The binder covered a mostly helical surface of the target, a DUF2383 domain-containing protein, where a strip of aliphatic and aromatic side chains lay beside a patch of charged and polar ones. The binder itself was an 81-residue minibinder with three helices.

Target sequence: MSTLTTATTNETTIDVLNDLIEIHNDRITGYRNAIDELKSEDIDLKPLFTDMIVESEGLKLELSSEVQMLGGQTETGTTASGKIYRAWMDVKAMFTGHTRHAILASCEGGEDAAQKAYRSALEEEDISMSVKTKLTRQQQQLKQSHDKVKHLRDQAA

Starting binder sequence: DRRKRDRAQHLREILNDRRDFLEGLAAAPDVPVSPDQVAALEKLVKITKETLDSNDDPEANAIIREILVVARGLVAVARSR

This is the structural model for those sequences.
């Protein structure tokens, strides 16, 4: 195995991990906005949304540790699509109100994006099995969170 | 690249949702639009333009430009009310 092949694999792994860190930054921002939009009748959702933020912060720390071990720089930004998505959800809320269903639907859309990002990361052939194992566990945890939010949205319909 | 295609697909879903909203707003010309709603649409245009200007992906930027055109259309319709 050549040194150039190893360096290329590390660069690909850093890119994959930073893409997922960026997704977690989107997720954290999205749930913070969702908490800020809650009406008093929907405040029961605040502990769940707070748990989602804490979840992403923990998962992001794991990813950041891997990036730093590989000599990379941790991503601090959010995705372009995430910025546009959140701005659009804000507009829709101004026209339809900050209903329980609308807030949960916005969160579920973000959960779908996270699942797609993890699926794409796990399809990458040039990352180590150790990283793949970590990402598989993270995806499975996030799937459970996704399904909770989707269920609550469907109940509020 | 699969990751690039996934990101572009997400932007296209946003574009489609915004076009549907514009068509619905245009189809209901007697529904008033409040100053706060106009301001929210103007903020949407600002954020979309800033995102386009800071993004380096040509494929994503092509879709974001279409999204910006629709956002400006939303402001124009809203201001006409």
């Amino acid at each position: 195995m050549s040194t150039l092949t190893t360096a290329t694999t590390n660069e690909t792994t850093i890119d994959v991990l930073n893409d997922l860190i960026e997704i977690h930054n989107d997720r954290i921002t999205g749930y913070r906005n969702a908490i800020d939009e809650l009406k008093s009748e929907d405040i029961d959702l605040k502990p769940l949304f707070t748990d989602m933020i804490v979840e992403s912060e923990g998962l992001k720390l794991e990813l950041s540790s891997e990036v730093q071990m590989l000599g990379g720089q941790t991503e601090t930004g959010t995705t372009a699509s995430g910025k546009i998505y959140r701005a659009w959800m804000d507009v829709k809320a101004m026209f339809t109100g900050h209903t329980r269903h609308a807030i949960l639907a916005s969160c579920e859309g973000g959960e779908d994006a996270a699942q797609k990002a993890y699926r794409s990361a796990l399809e990458e052939e040039d990352i180590s099995m150790s990283v793949k194992t970590k990402l598989t566990r993270q995806q499975q945890q996030l799937k459970q969170s996704h399904d909770k939010v989707k269920h609550l949205r469907d109940q509020a319909a | 690249d699969r990751r690039k295609r996934d990101r572009a697909q997400h932007l296209r879903e946003i574009l489609n949702d915004r076009r549907d909203f514009l068509e619905g707003l245009a189809a209901a010309p007697d529904v008033p639009v409040s100053p706060d709603q106009v301001a929210a649409l103007e903020k949407l245009v600002k954020i979309t333009k800033e995102t386009l200007d800071s993004n380096d992906d040509p494929e994503a930027n092509a879709i974001i430009r279409e999204i910006l055109v629709v956002a400006r259309g939303l402001v124009a319709v809203a201001r006409s009310r």

All structures and binding outcomes here were computed, and none was measured. Each round made one replacement in the working design, the best binder so far, and only predicted improvements were carried forward.

## Round 1: Arg3 to Lys

Binder Arg3, in the first helix, formed salt bridges with target Asp19 and Glu124. The lysine variant was predicted to be about as good a binder as the starting design. Lysine kept only the Asp19 bridge, and binder Arg7 lost its own bridge to that residue, suggesting that not every charge pair was needed.

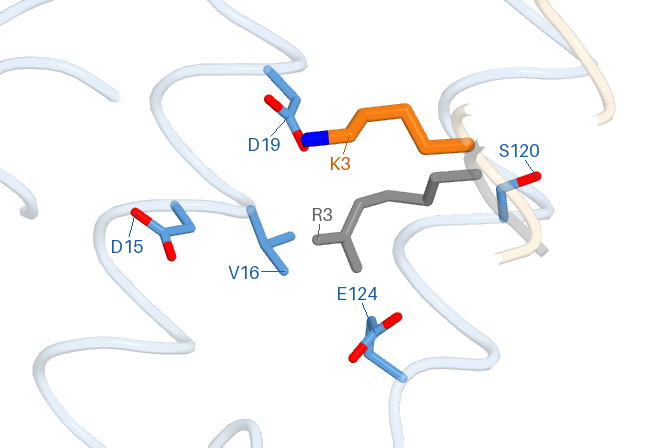
Binder Arg3 (gray) to Lys (orange), with target residues including Asp19 and Glu124 in blue. Only one of the repeated predictions is pictured each time, with dashes for its possible hydrogen bonds; the text follows the consensus of the predictions, so the two can differ.

## Round 2: Thr51 to Val

Binder Thr51, in the second helix, rested against target Ala80 and Ile84. According to the structural model, valine left binding essentially unaffected. Similar in size, it kept both contacts and added target Lys83, so the threonine hydroxyl seemed dispensable.

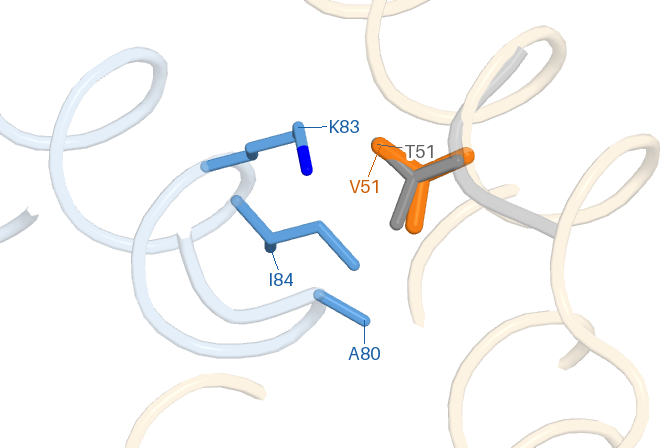
Thr51 to Val, with target Ala80, Lys83 and Ile84.

## Round 3: Asn55 to Glu

Asn55, in a binder loop, only grazed target Ala80. With glutamate there, the complex was predicted to form less readily. The local contact stayed marginal, while binder Arg7 lost its bridge to target Asp19 and binder Ile67 lost contact with target Ile84. That bridge had vanished harmlessly in round 1, and the cause remained unclear.

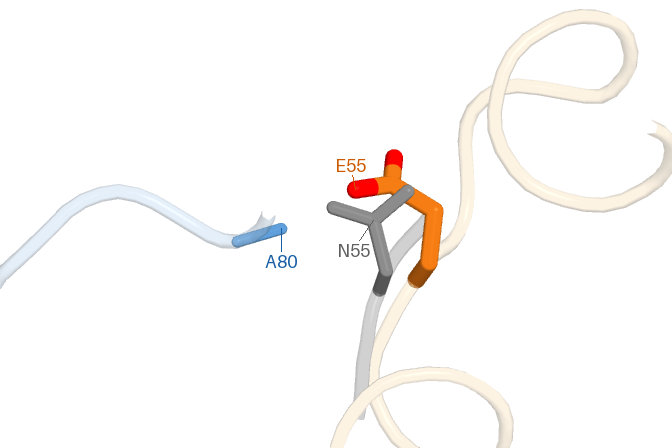
Asn55 to Glu, with target Ala80.

## Round 4: Ala40 to Met

Binder Ala40, in the second helix, touched target Met94. Predicted binding after the replacement was about the same. Methionine also reached target Asp90 and Val91, but the wider contact brought no evident benefit.

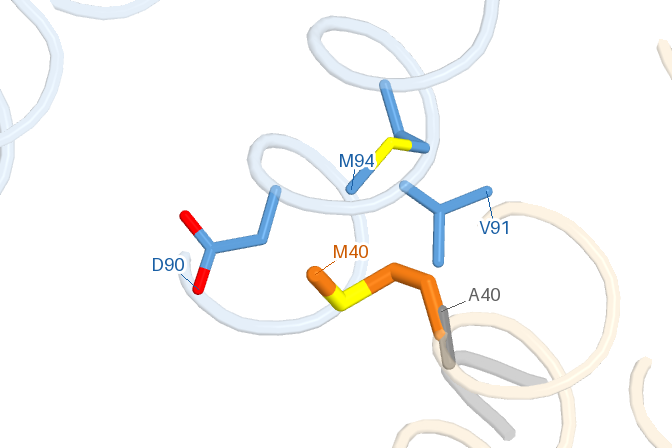
Ala40 to Met, with target Asp90, Val91 and Met94.

## Round 5: Ala40 to Phe

The same alanine, beside target Met94, next became phenylalanine. This variant was expected to bind about as well as the working design. The ring lay against target Asp90 and Met94, so the position apparently had room for bulk without rewarding it.

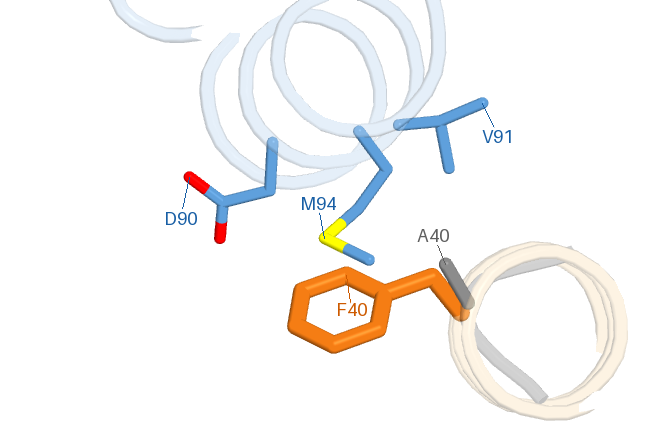
Ala40 to Phe, with target Asp90, Val91 and Met94.

## Round 6: Asp36 to Lys

Binder Asp36, in the second helix, scarcely reached target Met94. In the model, lysine made little difference to binding. It settled against Met94 but formed no salt bridge, suggesting that charge mattered little here.

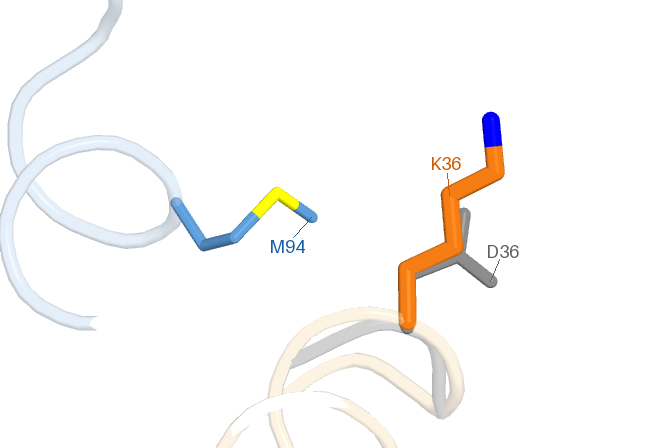
Asp36 to Lys, with target Met94.

## Round 7: Arg18 to Met

Binder Arg18, in the first helix, lay against target Trp88. Upon its replacement with methionine, the complex was predicted to form more readily, and this became the working design.

Methionine kept the Trp88 contact, and binder Ile14 and Asp17 now also packed against that ring. Further off, binder Ala40 reached target Val91, while binder Arg2 lost a hydrogen bond to the backbone of target Glu123. A flexible, uncharged side chain probably suited the nonpolar surroundings of the tryptophan better than arginine, whose charge is costly to shield from water.

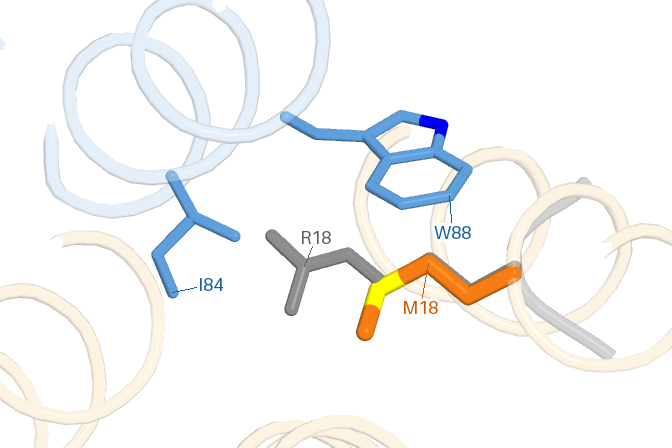
Arg18 to Met, with target Ile84 and Trp88.

## Round 8: Ile64 to Lys

Binder Ile64, in the third helix, contacted target Ile84. Computed binding after the replacement was roughly unchanged. Lysine only brushed target Ala80 and Ile84, so the original contact probably contributed little.

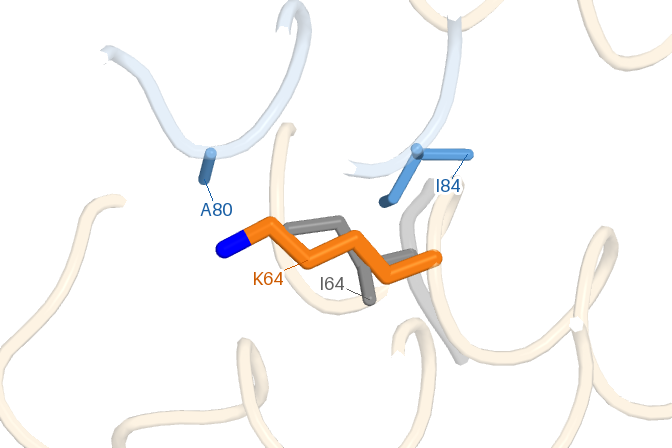
Ile64 to Lys, with target Ala80 and Ile84.

## Round 9: Asp6 to Glu

Binder Asp6, in the first helix, touched target Lys116 and hydrogen-bonded to target Ser120. The glutamate variant was predicted to be about as good as the working design. The longer acid made only glancing contact with either residue, hinting that the hydrogen bond was expendable.

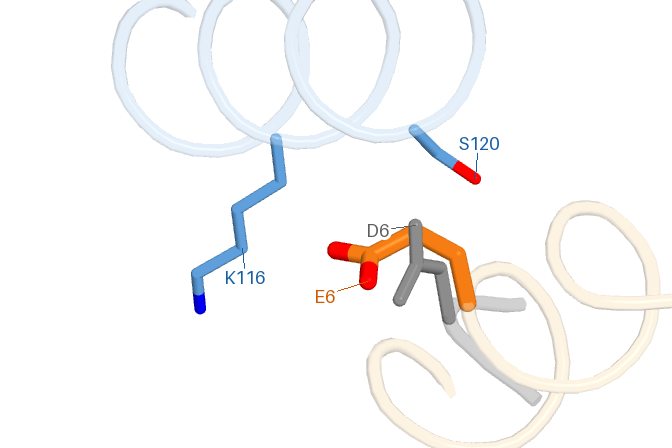
Asp6 to Glu, with target Lys116 and Ser120.

## Round 10: Asp6 to Val

Binder Asp6, still engaging target Lys116 and Ser120, next became valine. According to the model, this increased binding, and Val6 joined Met18 in the working design.

Valine stayed against Lys116 without the Ser120 hydrogen bond, and binder Arg2 regained its bond to the backbone of target Glu123. Since glutamate had not helped, a compact nonpolar group may have suited the hydrocarbon stem of the lysine better than either acid.

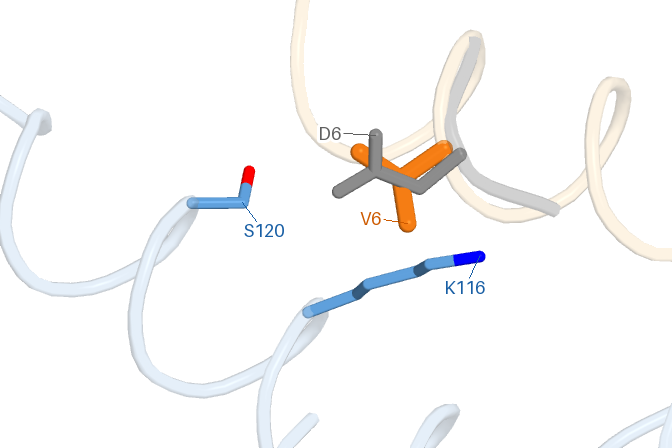
Asp6 to Val, with target Lys116 and Ser120.

## Round 11: Leu41 to Ile

Binder Leu41, in the second helix, sat against target Val91 and Phe95. With isoleucine, the modelled complex formed about as readily. Both contacts survived, although binder Arg2 again lost its hydrogen bond. This hydrophobic patch seemed to accept either branching pattern.

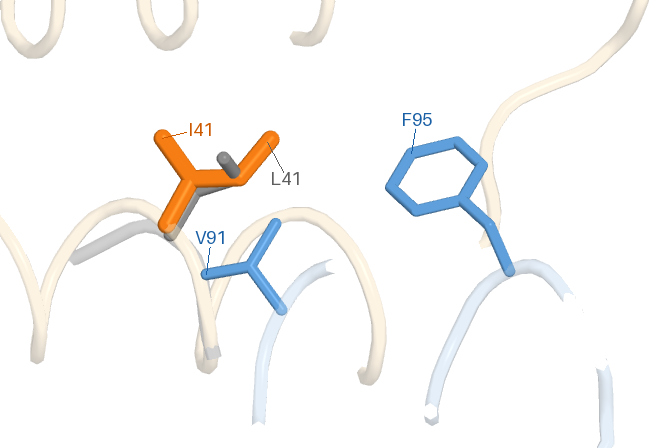
Leu41 to Ile, with target Val91 and Phe95.

## Round 12: Ile47 to Thr

Binder Ile47, in the second helix, met target Lys83 and Ala87. Predicted binding after the replacement stayed much the same. The smaller, more polar threonine reached both residues, which may explain the tolerance.

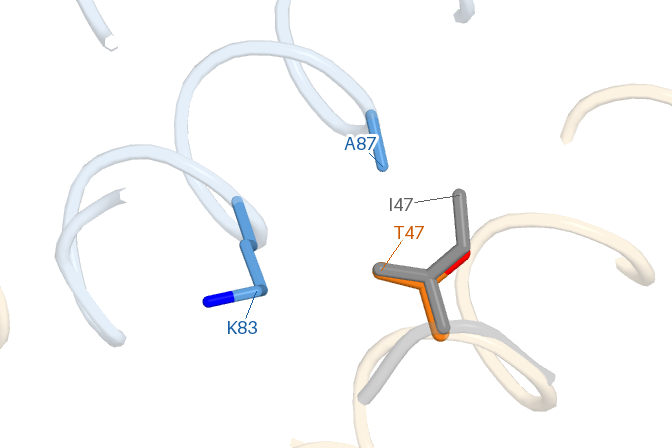
Ile47 to Thr, with target Lys83 and Ala87.

## Round 13: Arg3 to Asn

Binder Arg3 now touched target Val16 besides bridging to target Asp19 and Glu124. The asparagine variant was expected to bind about as well as the working design. Its hydrogen bonds to target Asp19 and Ser120 perhaps made up for the lost salt bridges.

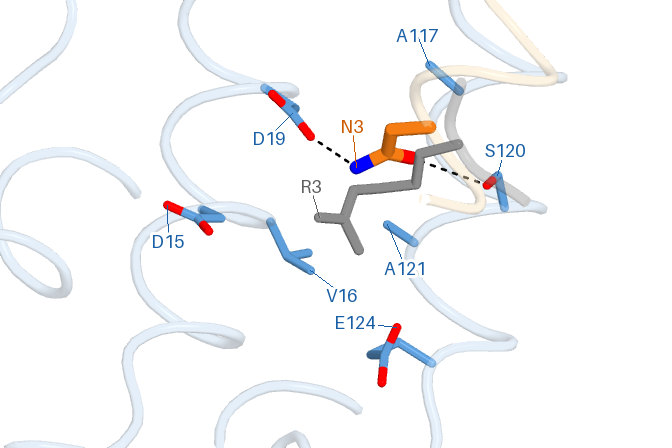
Arg3 to Asn, with target Val16, Asp19, Ser120 and Glu124.

## Round 14: Ile64 to Leu

Binder Ile64, against target Ile84, was this time exchanged for leucine. The model showed binding largely unaffected. Leucine held the contact, and binder Leu11 and Thr48 also met Ile84, while binder His10 lost its hydrogen bond to target Ser81. These shifts may have offset one another.

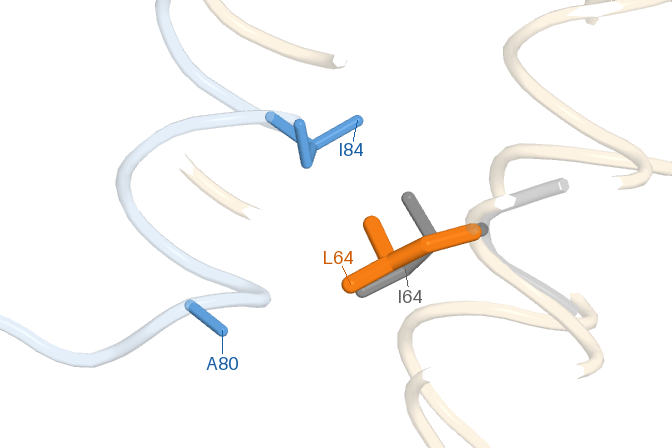
Ile64 to Leu, with target Ala80 and Ile84.

## Round 15: Arg7 to His

Binder Arg7, in the first helix, formed salt bridges with target Asp19 and Glu22. With histidine, the complex was predicted to form about as readily. Both bridges gave way to a contact with target Thr79. Charge pairs compete with water, and these probably added little.

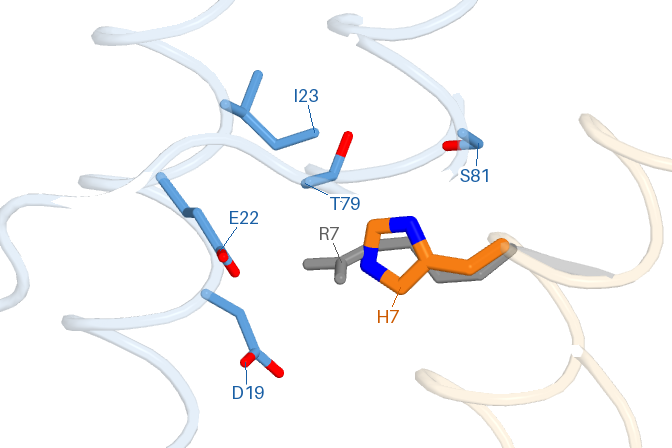
Arg7 to His, with target Asp19, Glu22 and Thr79.

## Round 16: Thr51 to Phe

Binder Thr51, next to target Ala80 and Ile84, became phenylalanine. Predicted binding after this replacement was greatly reduced. The ring touched target Ala80, Lys83 and Ile84, just as the tolerated valine had, so the contacts alone did not explain the loss. It was plausibly too bulky to fit between closely spaced helices.

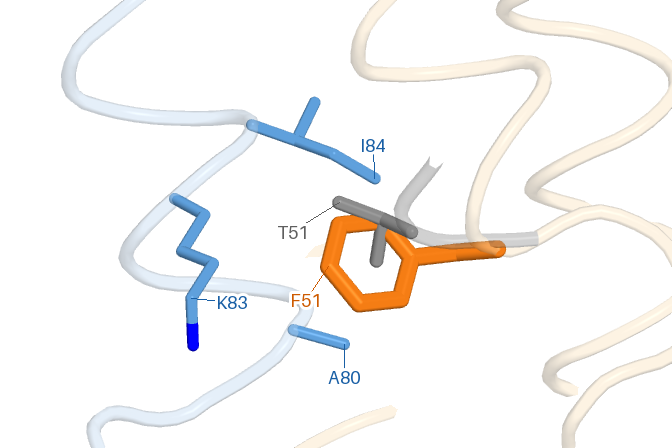
Thr51 to Phe, with target Ala80, Lys83 and Ile84.

## Round 17: Thr48 to Val

Binder Thr48, in the second helix, lay just within reach of target Ile84. The valine variant was computed to be about as good a binder as the working design. Valine sat more snugly against Ile84, but binder Asp17 and Ile47 lost packing against target Trp88 and Lys83, respectively, possibly cancelling any gain.

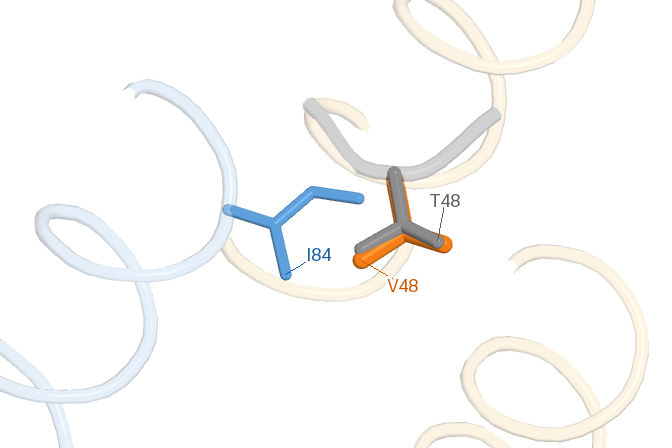
Thr48 to Val, with target Ile84.

## Round 18: His10 to Phe

Binder His10, in the first helix, hydrogen-bonded to target Ser81 and leaned on target Tyr85. According to the model, phenylalanine increased binding, and it was kept.

The new ring gave up the hydrogen bond but stayed against both residues and reached target Ala113. Binder Arg7 gained a hydrogen bond to the backbone of target Asp19, while binder Arg2 lost its bond to that of target Glu123. A more hydrophobic ring likely fitted the surface between the tyrosine and alanine better.

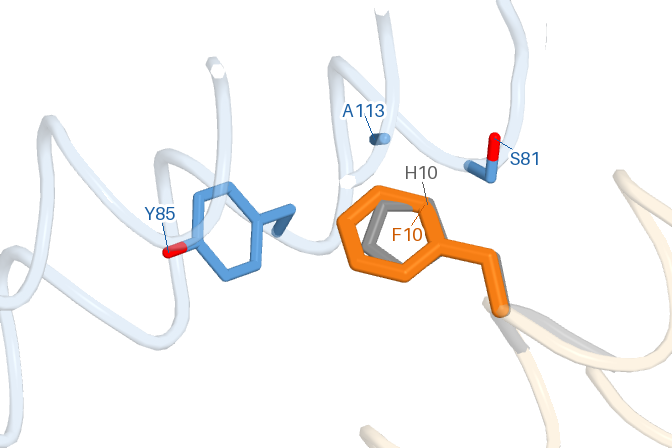
His10 to Phe, with target Ser81, Tyr85 and Ala113.

## What the target favored

The best design combined Arg18 to Met, Asp6 to Val and His10 to Phe, and was predicted to bind far better than the starting design.

Final binder sequence: DRRKRVRAQFLREILNDMRDFLEGLAAAPDVPVSPDQVAALEKLVKITKETLDSNDDPEANAIIREILVVARGLVAVARSR

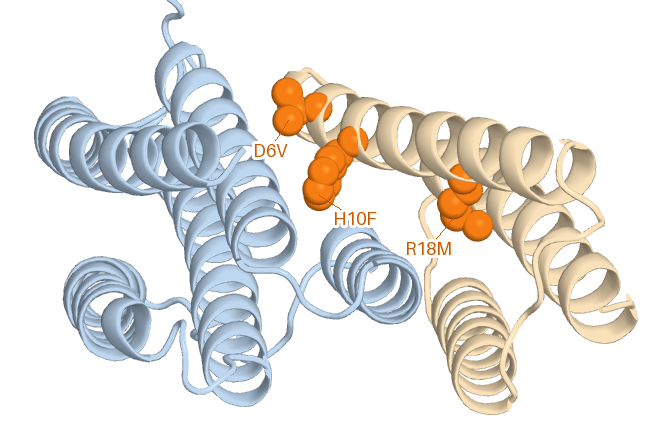
The final complex, with the target pale blue, the binder pale orange and the replaced side chains as orange spheres.

The predictions favored nonpolar side chains along the binder's first helix: a compact one at position 6 against target Lys116, an aromatic one at 10 against target Tyr85 and Ala113, and a flexible one at 18 against target Trp88. Binder Ile14, Phe21 and Leu44 helped cover the target's hydrophobic strip of Ile84, Trp88, Val91 and Phe95, while binder Glu13 and Asp17 paired with target Lys116 and Lys92. These five were never replaced, so their importance was inferred from contacts alone.

Binder positions 3 and 7 accepted other polar residues, and extra bulk at 40 earned nothing. The predictions argued against glutamate at loop position 55 and, most strongly, against a large ring at 51, where a small side chain such as threonine or valine suited the target.